# Antibody Fv contacts with the GINS protein PSF1

The target was the probable DNA replication complex GINS protein PSF1 (gins1) of Dictyostelium discoideum.

Target sequence: MFTKTAIELIKELRGTDSIPHYNDTSIKATIDEMIALYEDLIKTITEHKEQKKEPFYLQHAITFHNSINRDKRCILAYLNERLNRIKEYRWSSGQSLLPDQLKERLSQNEIQFFSEYDKILTEYNSKVGLDLTIDPQPPKELYIEVRVIKELGEVVLNSGCTVNLNLNTTHFLKRSDITNLVKNGSLEHII

Starting Fv: VH: QVQLVQSGAEVKKPGASVKVSCKAFGYTFTGYYMHWVRQAPGQGLEWVGWIYPNSGGTKYAQKFQGRVTMTRDTSISTAYMELSRLRSDDTAVYYCARLGDSYRSSGFYFDYWGQGTMVTVSS VL: DIQMTQSPSSVSASVGDRVTIACRASQDISNYLNWYQQRPGKAPQLLIYAASSLQSGVPSRFSGSGSGTDFTLTINSLQPEDFATYYCQQYYSTPYTFGGGTKLEIK

This is the structural model for those sequences.
């Protein structure tokens, strides 16, 4: 009787290995049922408090309460499982773009979720790729002596170390940390 | 196990309409998109459109918009494609094809096809 | 519309040969590309989806590669049953479009 629509949402999802079309109609119907059950629960409690004549008010109240909770759990399970499948799709496809067939199945909020999830993954992969793609070529000289030609002050090197590069000072630094500064003329390699 | 069985060959005159049926067996008909693809004799494949049997929602290639209507009857697990105002260049084998997909595999592909229905348009 | 260009249009080859078929999309379609095999008088059958993923039951002599706009189907050590027409198909955006086909004939 109660919660039939909510249970069918779960059955639809469990009956497929795909992401089915977002069932907005059944979700709305389930929410409407929850609102109606809540109104009936409040009416039952209020009438008992005022009149104390309803012989089965506890049974009615418990039924309404349990039905509301079941509807809520079904909707949350439905939505959460869809989000999990969207995340798994992003991993399995490896692509930032949704094909039209999938995009038509998702709600606007689910499309936005994919976009935000993709941004997180893309940013992570970029940071890992940048770290993993640090130039693998061995430098001819691991450390070189350099003279500061342009005042740079306090500089954070690629290694995370901080150095003061004041004009006309000399330093013994890793070539990989300062390659760009030598190239742009801020530092001069001392032979 | 999964099977799509189409109606028989049709011979039509220009300006007429044709309605091809595709009956589904061995799976939940309402759970999968059904596509229609045609192939003129000696030619390649051309996508016509899809229907989602659960909702009855459709999408057609622009070339066919206004001439094609896709419907279904969920009680007999059957999809239909009707093409109107037929021309000689509509002569082709018309296939129904089920769209298969899995969120784990990320693919969208025609995993099962009907046997094809030859539609011949001649005066 | 995304145009799919297949080459060559036909190939003559012998059993045991290696054949490569190319497919080019008119725009970036990521890896949203399928390969189908069609024997004479039969409906097409899926070989490869997502550019490189082999469908269940398809022999390992078939392989696909590519991403973006350029894709290839490779058949290693041709068998008699491989003489058929091969189509690529993009599924990134509607209308879904197929290549013109490559007919593989016995020499």
């Amino acid at each position: 009787m109660f919660t039939k629509t909510a249970i069918e949402l779960i059955k639809e999802l469990r009956g497929t290995d795909s992401i089915p079309h977002y069932n907005d109609t059944s979700i709305k119907a389930t929410i409407d049922e929850m609102i109606a059950l809540y109104e009936d629960l409040i009416k039952t409690i209020t009438e008992h408090k005022e009149q104390k004549k309803e012989p089965f008010y506890l049974q009615h109240a418990i039924t309404f309460h349990n039905s509301i909770n079941r509807d809520k759990r079904c909707i949350l399970a439905y939505l959460n499982e869809r989000l999990n499948r969207i995340k798994e799709y992003r991993w399995s496809s490896g692509q930032s773009l949704l094909p039209d067939q999938l995009k038509e199945r998702l709600s606007q909020n689910e499309i936005q979720f994919f976009s935000e999830y993709d941004k997180i993954l893309t940013e992570y992969n970029s940071k890992v790729g940048l770290d993993l793609t640090i130039d693998p070529q061995p430098p001819k000289e691991l450390y070189i002596e350099v003279r500061v030609i342009k005042e740079l002050g306090e500089v954070v090197l690629n290694s995370g170390c901080t150095v003061n590069l004041n004009l006309n000072t000399t330093h013994f630094l890793k070539r990989s940390d300062i390659t760009n500064l030598v190239k742009n003329g801020s530092l001069e390699h001392i032979i | 196990q999964v099977q799509l069985v189409q109606s028989g060959a049709e011979v039509k005159k220009p300006g007429a309409s044709v309605k091809v049926s595709c009956k589904a067996f061995g799976y939940t008909f309402t759970g999968y998109y059904m596509h229609w693809v045609r192939q003129a004799p000696g030619q390649g494949l051309e996508w016509v459109g899809w229907i989602y049997p659960n909702s009855g929602g459709t999408k057609y290639a622009q070339k066919f918009q206004g001439r094609v209507t896709m419907t279904r009857d969920t009680s007999i697990s059957t999809a239909y494609m009707e093409l109107s105002r037929l021309r000689s260049d509509d002569t082709a084998v018309y296939y129904c094809a089920r769209l298969g997909d899995s969120y784990r595999s990320s693919g969208f592909y025609f995993d099962y096809w009907g046997q094809g229905t030859m539609v011949t348009v001649s005066s | 519309d995304i145009q799919m260009t297949q080459s060559p249009s036909s190939v003559s080859a012998s059993v045991g040969d290696r054949v490569t078929i190319a497919c080019r999309a008119s725009q970036d379609i990521s890896n949203y590309l399928n390969w189908y095999q069609q024997r004479p008088g039969k409906a097409p059958q899926l070989l490869i989806y997502a550019a490189s993923s082999l469908q269940s039951g398809v022999p390992s002599r078939f392989s696909g590669s590519g991403s973006g706009t350029d894709f290839t189907l490779t058949i290693n050590s041709l068998q008699p049953e491989d003489f058929a027409t091969y189509y690529c198909q993009q599924y990134y955006s509607t209308p879904y479009t197929f290549g013109g086909g490559t007919k593989l004939e016995i020499k």

Binder residues carry the prefix H: (heavy chain) or L: (light chain), and unprefixed residues belong to the target. Numbering is sequential along each chain and follows no antibody scheme. All structures and effects on binding were computed, not measured. Each mutant was built on and compared with the best design so far, called the template.

## The site

CDR-H3 lay between a target loop, D17 to H21, and a helical face bearing R85, E88, Y89, S92 and S93. H:Y103 packed against both, while H:R104 formed salt bridges with D17 and E88. The light chain met the loop from Q95 to P99 and the helical residues D100 and Q101. Further along, E104 paired with H:K59, and R105 with H:D101.

## The D17–H21 loop and the rim of the interface

H:S102A/L:D28S was predicted to be neutral for binding, and the template stayed. In CDR-H3, H:S102 had hydrogen-bonded to the side chain and backbone of D17, whereas alanine, lacking a hydroxyl, made no lasting contact. The salt bridge from H:R104 to D17 also went. Position L:28, in CDR-L1, was free of the target in both forms. The contacts do not explain why these losses had no net cost.

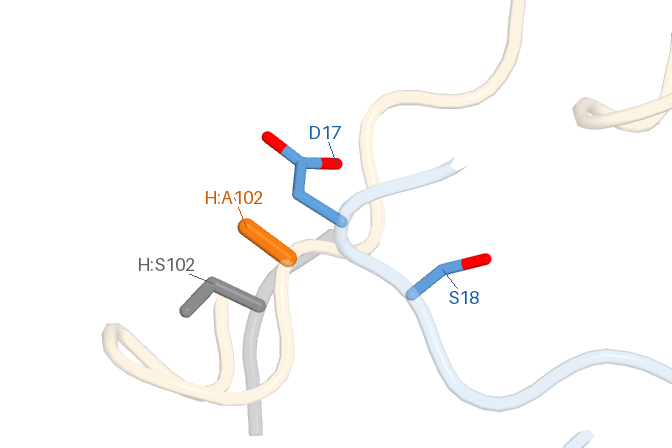
H:S102A beside D17 and S18, with the old binder overlaid on the new pose, the old side chain gray, the new one orange and target residues blue. Each close-up shows one of several predicted models, with close polar atoms joined by dashes; the text goes by what most predictions agree on, which may be fewer bonds.

H:T28S/L:D28S gave what was likely a slightly better binder, and it became the template. The edits removed a methyl group from CDR-H1 and a negative charge from CDR-L1. Neither position engaged the target before or after, so no contact accounts for the small gain.

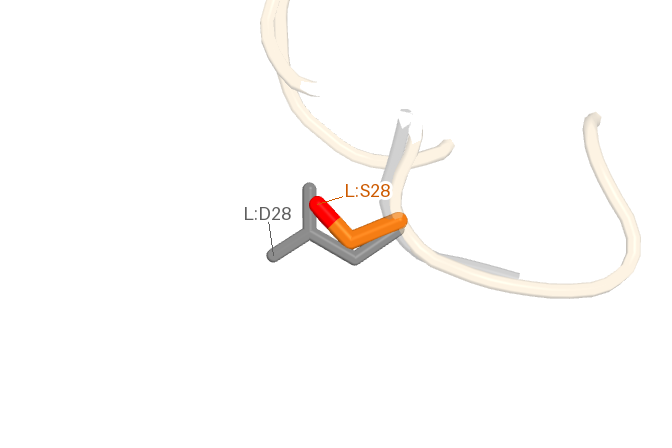
L:D28S, with no target residue near enough to draw.

Predicted binding after H:S28T/H:S102T was worse than the template's. H:T102 kept the hydrogen bond to the D17 backbone but traded the side-chain bond for packing. The restored H:T28 grazed G15, and the H:G31 backbone gained a bond to T16. Threonine's methyl branch may have turned its hydroxyl away from the carboxylate, though the two edits were not separated.

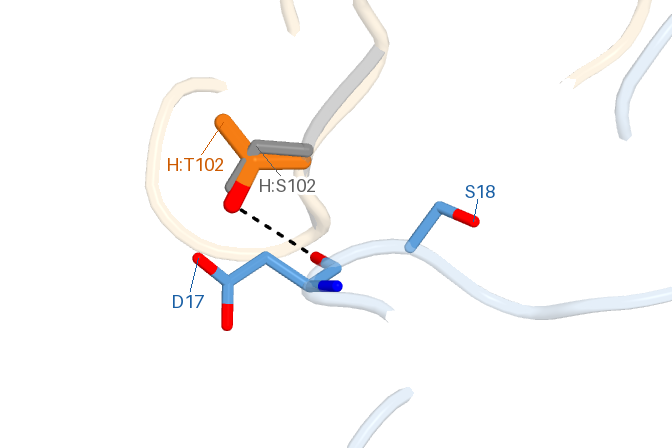
H:S102T next to D17 and S18.

Mutant H:S28T/L:S53F showed a loss in computed affinity. H:T28 made no stable contact. In CDR-L2, where serine had been unengaged, L:F53 reached C161, V163 and L173, outside the main site. Other light-chain residues gained hydrogen bonds to T162, N164 and H171, while L:N31 lost its packing on Q95. An aromatic ring suits such nonpolar partners, but the wider footprint apparently did not pay.

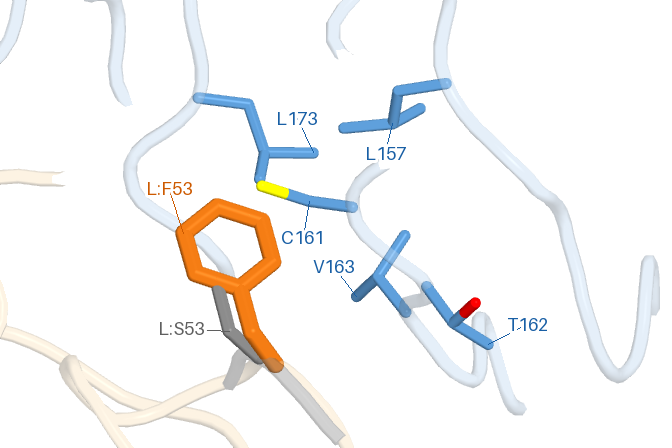
L:S53F among L157, C161, T162, V163 and L173, with the old binder overlaid on the new pose.

H:S28T/H:Y52H was predicted to be highly detrimental to binding. H:Y52, in CDR-H2, had rested against the target's H21. The mutant could not be placed reliably, so its contacts are unknown. Since the other mutants carrying H:S28T had lost less, the smaller, more polar ring at H:52 was the likelier cause.

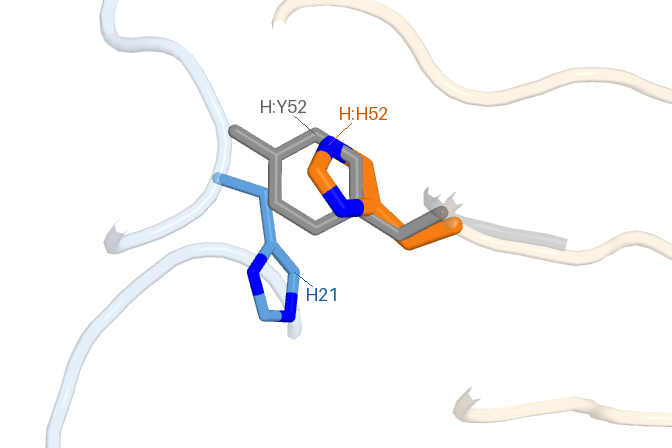
H:Y52H and the target's H21, with the old binder overlaid on the new pose.

H:S28T/H:S102H was probably a poorer binder than the template, though this prediction was less certain. H:T28 again sat idle. H:H102 lost the serine's hydrogen bonds to D17 and found no new partner, although neighbouring H:D101 came to pack against S18. The imidazole may have been too bulky for the place the hydroxyl had occupied.

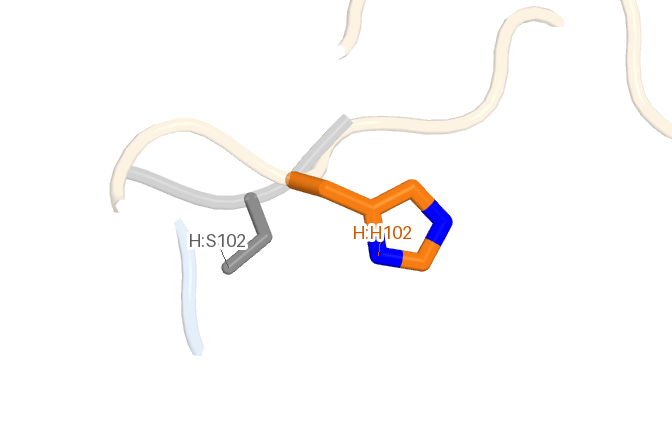
H:S102H, with the old binder overlaid on the new pose and no target residue in range.

## Around Q95 and Q101

Modelled binding after H:S28T/L:S30T was slightly better, and this mutant became the template. In CDR-L1, L:T30 still packed against Q95 but lacked the serine's hydrogen bond to it, so that bond seemed dispensable. H:T28 returned without a contact, which suggests that its partner edits had contributed to the preceding losses. No new contact explains the gain.

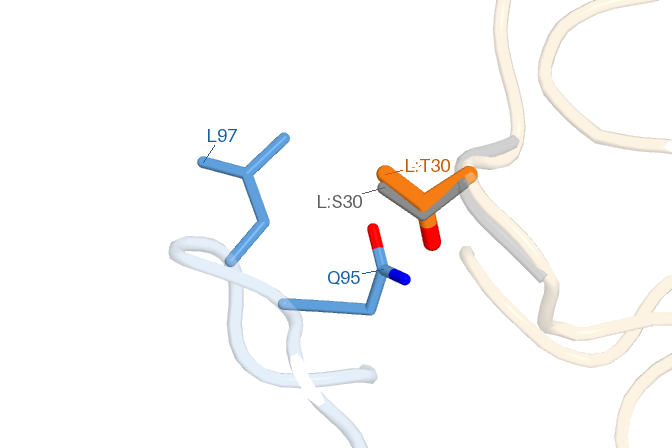
L:S30T near Q95 and L97, with the old binder overlaid on the new pose.

Mutant H:L99Q/H:S105N/L:T30G brought a gain in predicted affinity, and all three edits were carried forward. In CDR-H3, H:L99 had only packed against Q101, whereas H:Q99 hydrogen-bonded to it. An amide can both donate and accept hydrogen bonds, which plausibly makes it the better partner for another glutamine. H:N105 brushed S92 just as serine had, and L:G30 kept only a glancing contact with Q95.

New hydrogen bonds joined H:Y33 to H21, H:D101 to S18 and the H:S106 backbone to S92. In exchange, H:R104 lost its salt bridge to E88, and packing lapsed between H:Y33 and R105 and between H:F108 and Y89. The gain cannot be assigned to any single edit.

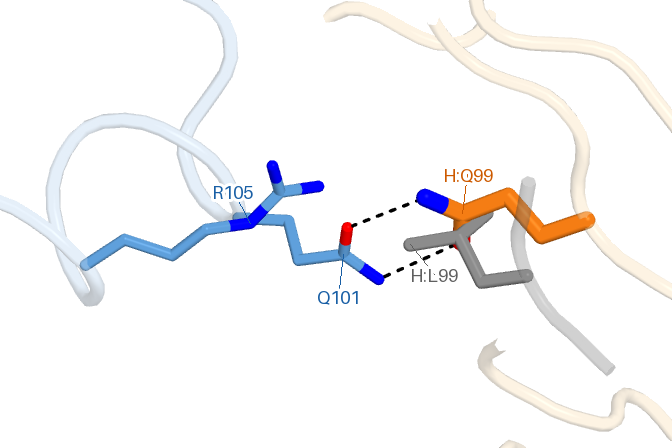
H:L99Q beside Q101 and R105.

L:T94Y/L:Y96W was predicted to leave binding about the same and was not kept. In CDR-L3, L:Y94 retained the backbone bond to D100, packed along D100, Q101 and E104, and hydrogen-bonded to E104. L:W96 lay against Q101, which the tyrosine had only skimmed. H:Y33 regained R105, but H:S106 swapped its hold on S92 for a bond to Y89, and L:Y32 left Y89. The larger rings may have redistributed contact more than they improved it.

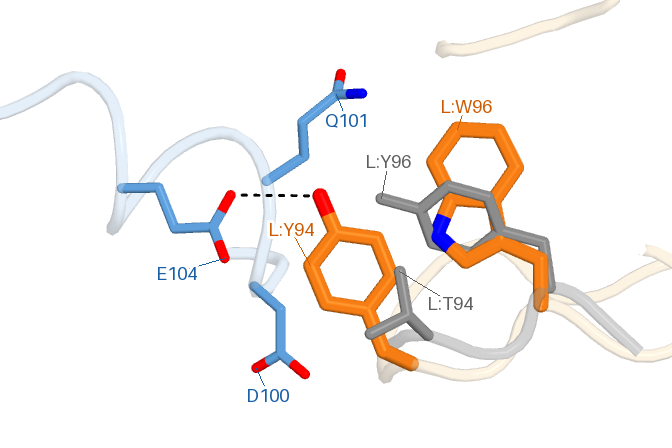
L:T94Y/L:Y96W with D100, Q101 and E104, the old binder overlaid on the new pose.

H:Q99L/H:N105S/L:G30D was expected to bind more poorly than the template. Leucine returned to packing against Q101 without a hydrogen bond, H:S105 stayed at the edge of S92, and L:D30 packed against Q95. H:Y33 and H:F108 recovered some packing, but the recently gained bonds to H21, S18 and S92 disappeared. Those polar contacts seemed to be worth more than the packing that replaced them.

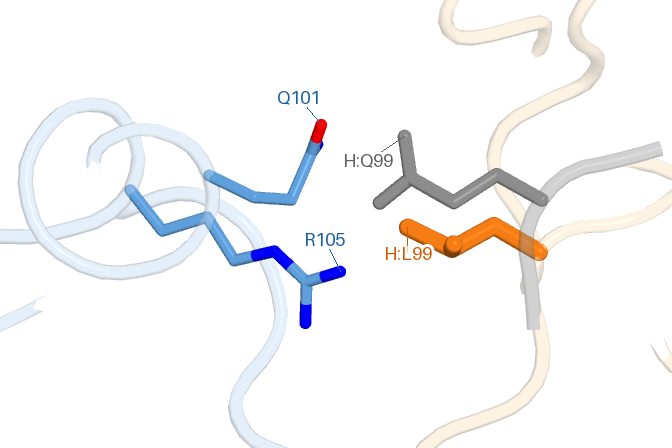
H:Q99L beside Q101 and R105.

Computed binding after H:Q99L/H:N105S/L:G30Y was worse than the template's. The two heavy-chain residues behaved as in the previous mutant, while L:Y30 covered Q95 and L97. H:Y33 again lost its bond to H21, and the H:S106 backbone switched from S92 to Y89. An acid and an aromatic ring at L:30 had now fared alike, pointing either to the shared heavy-chain edits or to a preference for glycine.

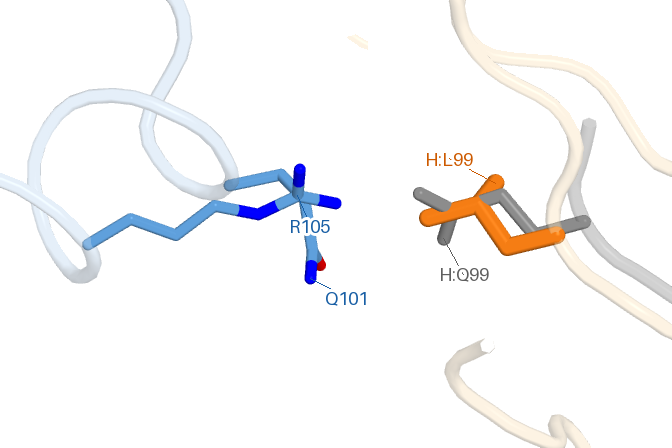
H:Q99L in the mutant carrying L:G30Y, with Q101 and R105.

Mutant L:Y32L showed essentially no change in predicted affinity and was not adopted. This CDR-L1 tyrosine had spanned Y89, S93, Q95, L97 and P99 and hydrogen-bonded to the L97 backbone. Leucine kept only the nonpolar partners L97 and P99. Elsewhere, the losses included the H:K59 salt bridge to E104, while H:R104 regained E88 and H:Y103 made a backbone bond to Y89. Either the nonpolar contact was the essential part or these gains compensated.

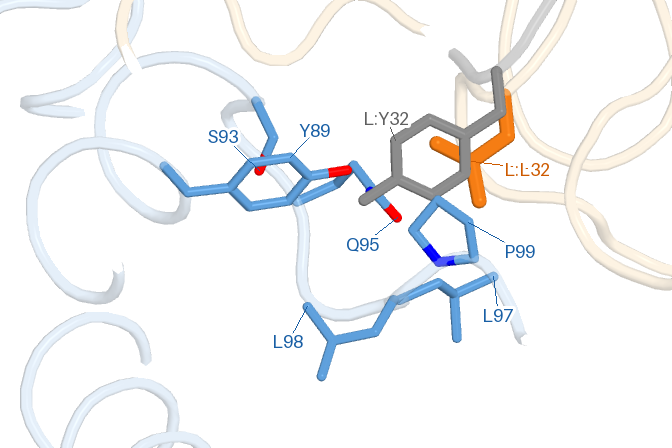
L:Y32L among Y89, S93, Q95, L97, L98 and P99.

H:Q99L/L:G30S was modelled as a poorer binder than the template. The pose shifted, and L:S30 hydrogen-bonded to Q95. Leucine once more replaced the bond to Q101 with packing, and the bonds from H:Y33 to H21 and from H:S106 to S92 were lost too. H:N105 was still present, so it was not enough by itself to preserve the earlier gain.

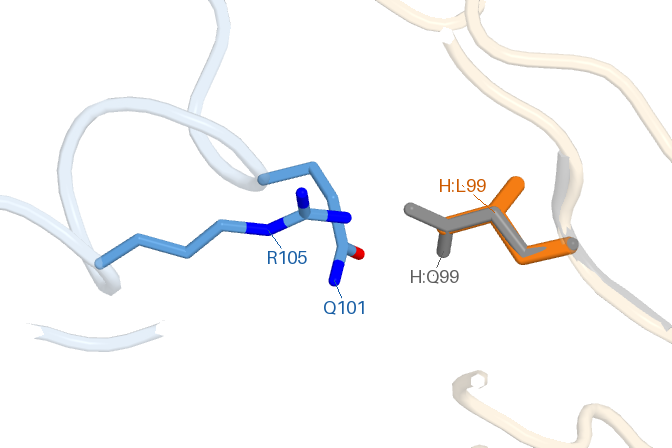
H:Q99L near Q101 and R105, with the old binder overlaid on the new pose.

## The CDR-H3 stem and the light-chain edge

Predicted binding after H:G100V was better, and this mutant became the template. Neither glycine nor valine held a contact with the target. Nearby, H:Y103 gained packing against Y89, while L:S93 lost its hydrogen bond to D100. As the only edit, valine earned the credit, but its effect appeared indirect. A β-branched residue restricts the backbone far more than glycine does, and it may have steadied CDR-H3 in its bound shape.

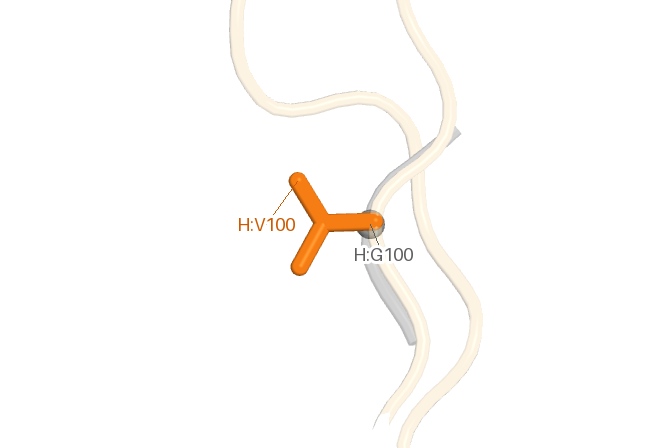
H:G100V, with no target residue near enough to draw.

Mutant L:N31Q/L:T94R left computed affinity about unchanged, and the template stayed. In CDR-L1, L:Q31 remained against Q95 and exchanged a bond to the S93 backbone for one from its own backbone to Q95. L:R94 kept the backbone bond to D100 and formed salt bridges with D100 and E104. Arginine suits this acidic pair, but H:K59 lost its own bridge to E104, so one cation may simply have displaced another. H:Y52 also left H21, while CDR-H3 gained bonds to E88, S92 and S93.

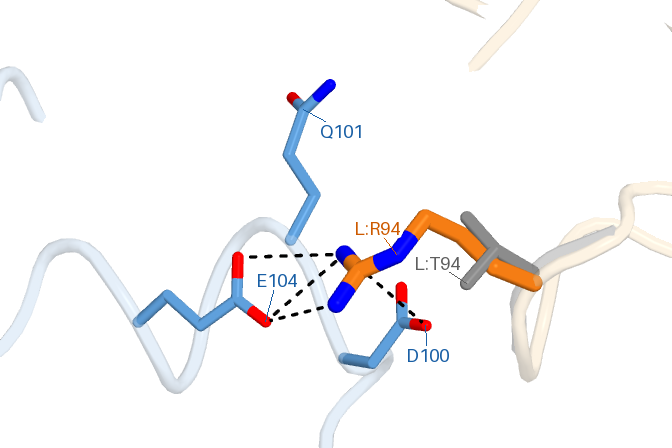
L:T94R with D100, Q101 and E104, the old binder overlaid on the new pose.

L:T94Y alone was predicted to be neutral for binding and was not kept. The backbone bond to D100 persisted, and the ring again lay along D100, Q101 and E104 and bonded to E104. L:N31 and L:S93 gained hydrogen bonds, but D100 lost those from the threonine hydroxyl and L:Y96. With threonine, tyrosine and arginine all tolerated, the shared backbone bond may matter most here.

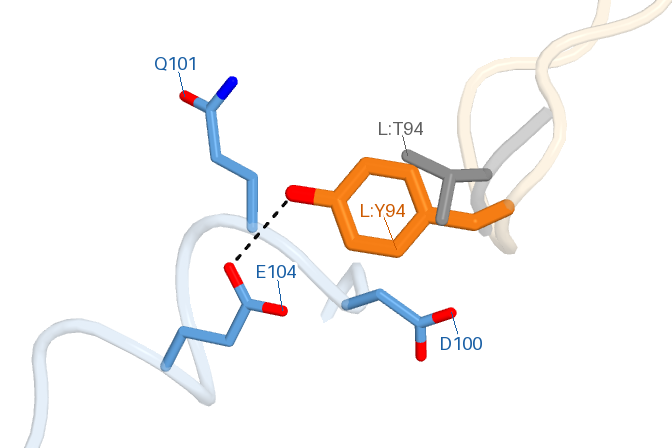
L:T94Y with D100, Q101 and E104, the old binder overlaid on the new pose.

L:G30S/L:S93H was expected to bind on par with the template, which was retained. L:S30 restored packing and a hydrogen bond to Q95, and in CDR-L3, L:H93 leaned on D100, which serine had hardly reached. L:Y96 gained packing on D100 as L:Y92 lost P99. Tolerance of L:G30S here suggests that H:Q99L drove the loss when those two edits were paired, although neither was tested alone.

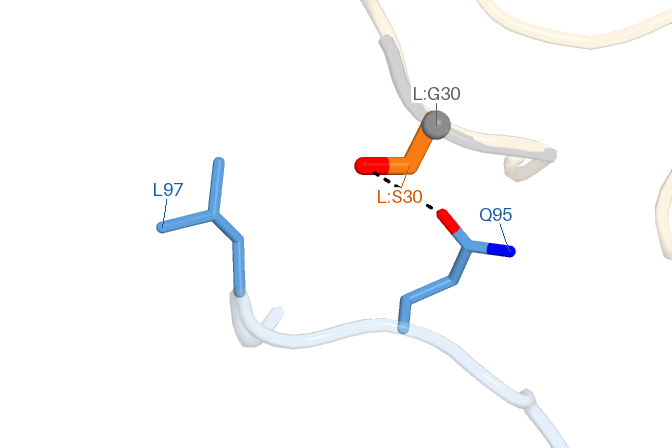
L:G30S near Q95 and L97.

## The whole interface

The best design was the template reached with H:G100V, predicted to bind far better than the starting Fv and with a confidently modelled interface. Its net edits were H:L99Q/H:G100V/H:S105N/L:D28S/L:S30G.

Final Fv: VH: QVQLVQSGAEVKKPGASVKVSCKAFGYTFTGYYMHWVRQAPGQGLEWVGWIYPNSGGTKYAQKFQGRVTMTRDTSISTAYMELSRLRSDDTAVYYCARQVDSYRNSGFYFDYWGQGTMVTVSS VL: DIQMTQSPSSVSASVGDRVTIACRASQSIGNYLNWYQQRPGKAPQLLIYAASSLQSGVPSRFSGSGSGTDFTLTINSLQPEDFATYYCQQYYSTPYTFGGGTKLEIK

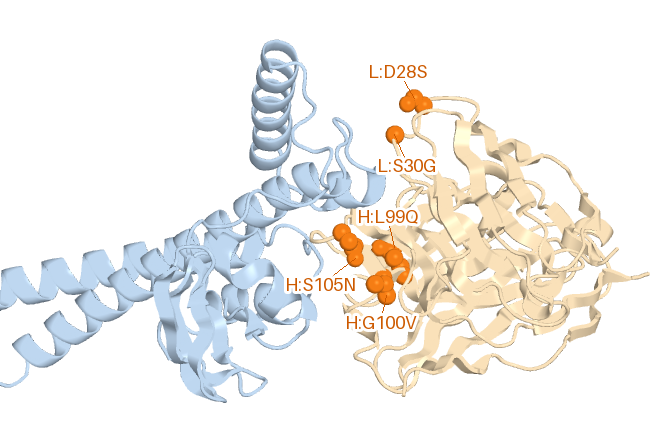
The final complex, with the target pale blue, the binder pale orange and side chains that differ from the start as orange spheres.

The predictions favored a polar partner for Q101, with glutamine at H:99, and valine over glycine beside it at H:100. Aromatic residues carried much of the modelled interface: H:Y103 between the D17 loop and the helical face, H:Y33 and H:Y52 at H21, H:W50 and H:F108 at Q101, and L:Y92 along L97 to P99. Complementary charges paired H:D101 with R105, H:R104 with D17 and H:K59 with E104. Of these aromatic and charged residues only H:Y52 was edited, so the roles of the others rest on contacts alone.

The light chain was more permissive. Tyrosine or leucine served at L:32, small residues were accepted at L:30, and L:94 held D100 through its backbone with every side chain tried. Extra bulk or charge near D100 brought no predicted benefit. The choices to avoid, each inferred from mutants with several edits, were histidine at H:52 above all, leucine at H:99, phenylalanine at L:53 and probably side chains larger than serine at H:102.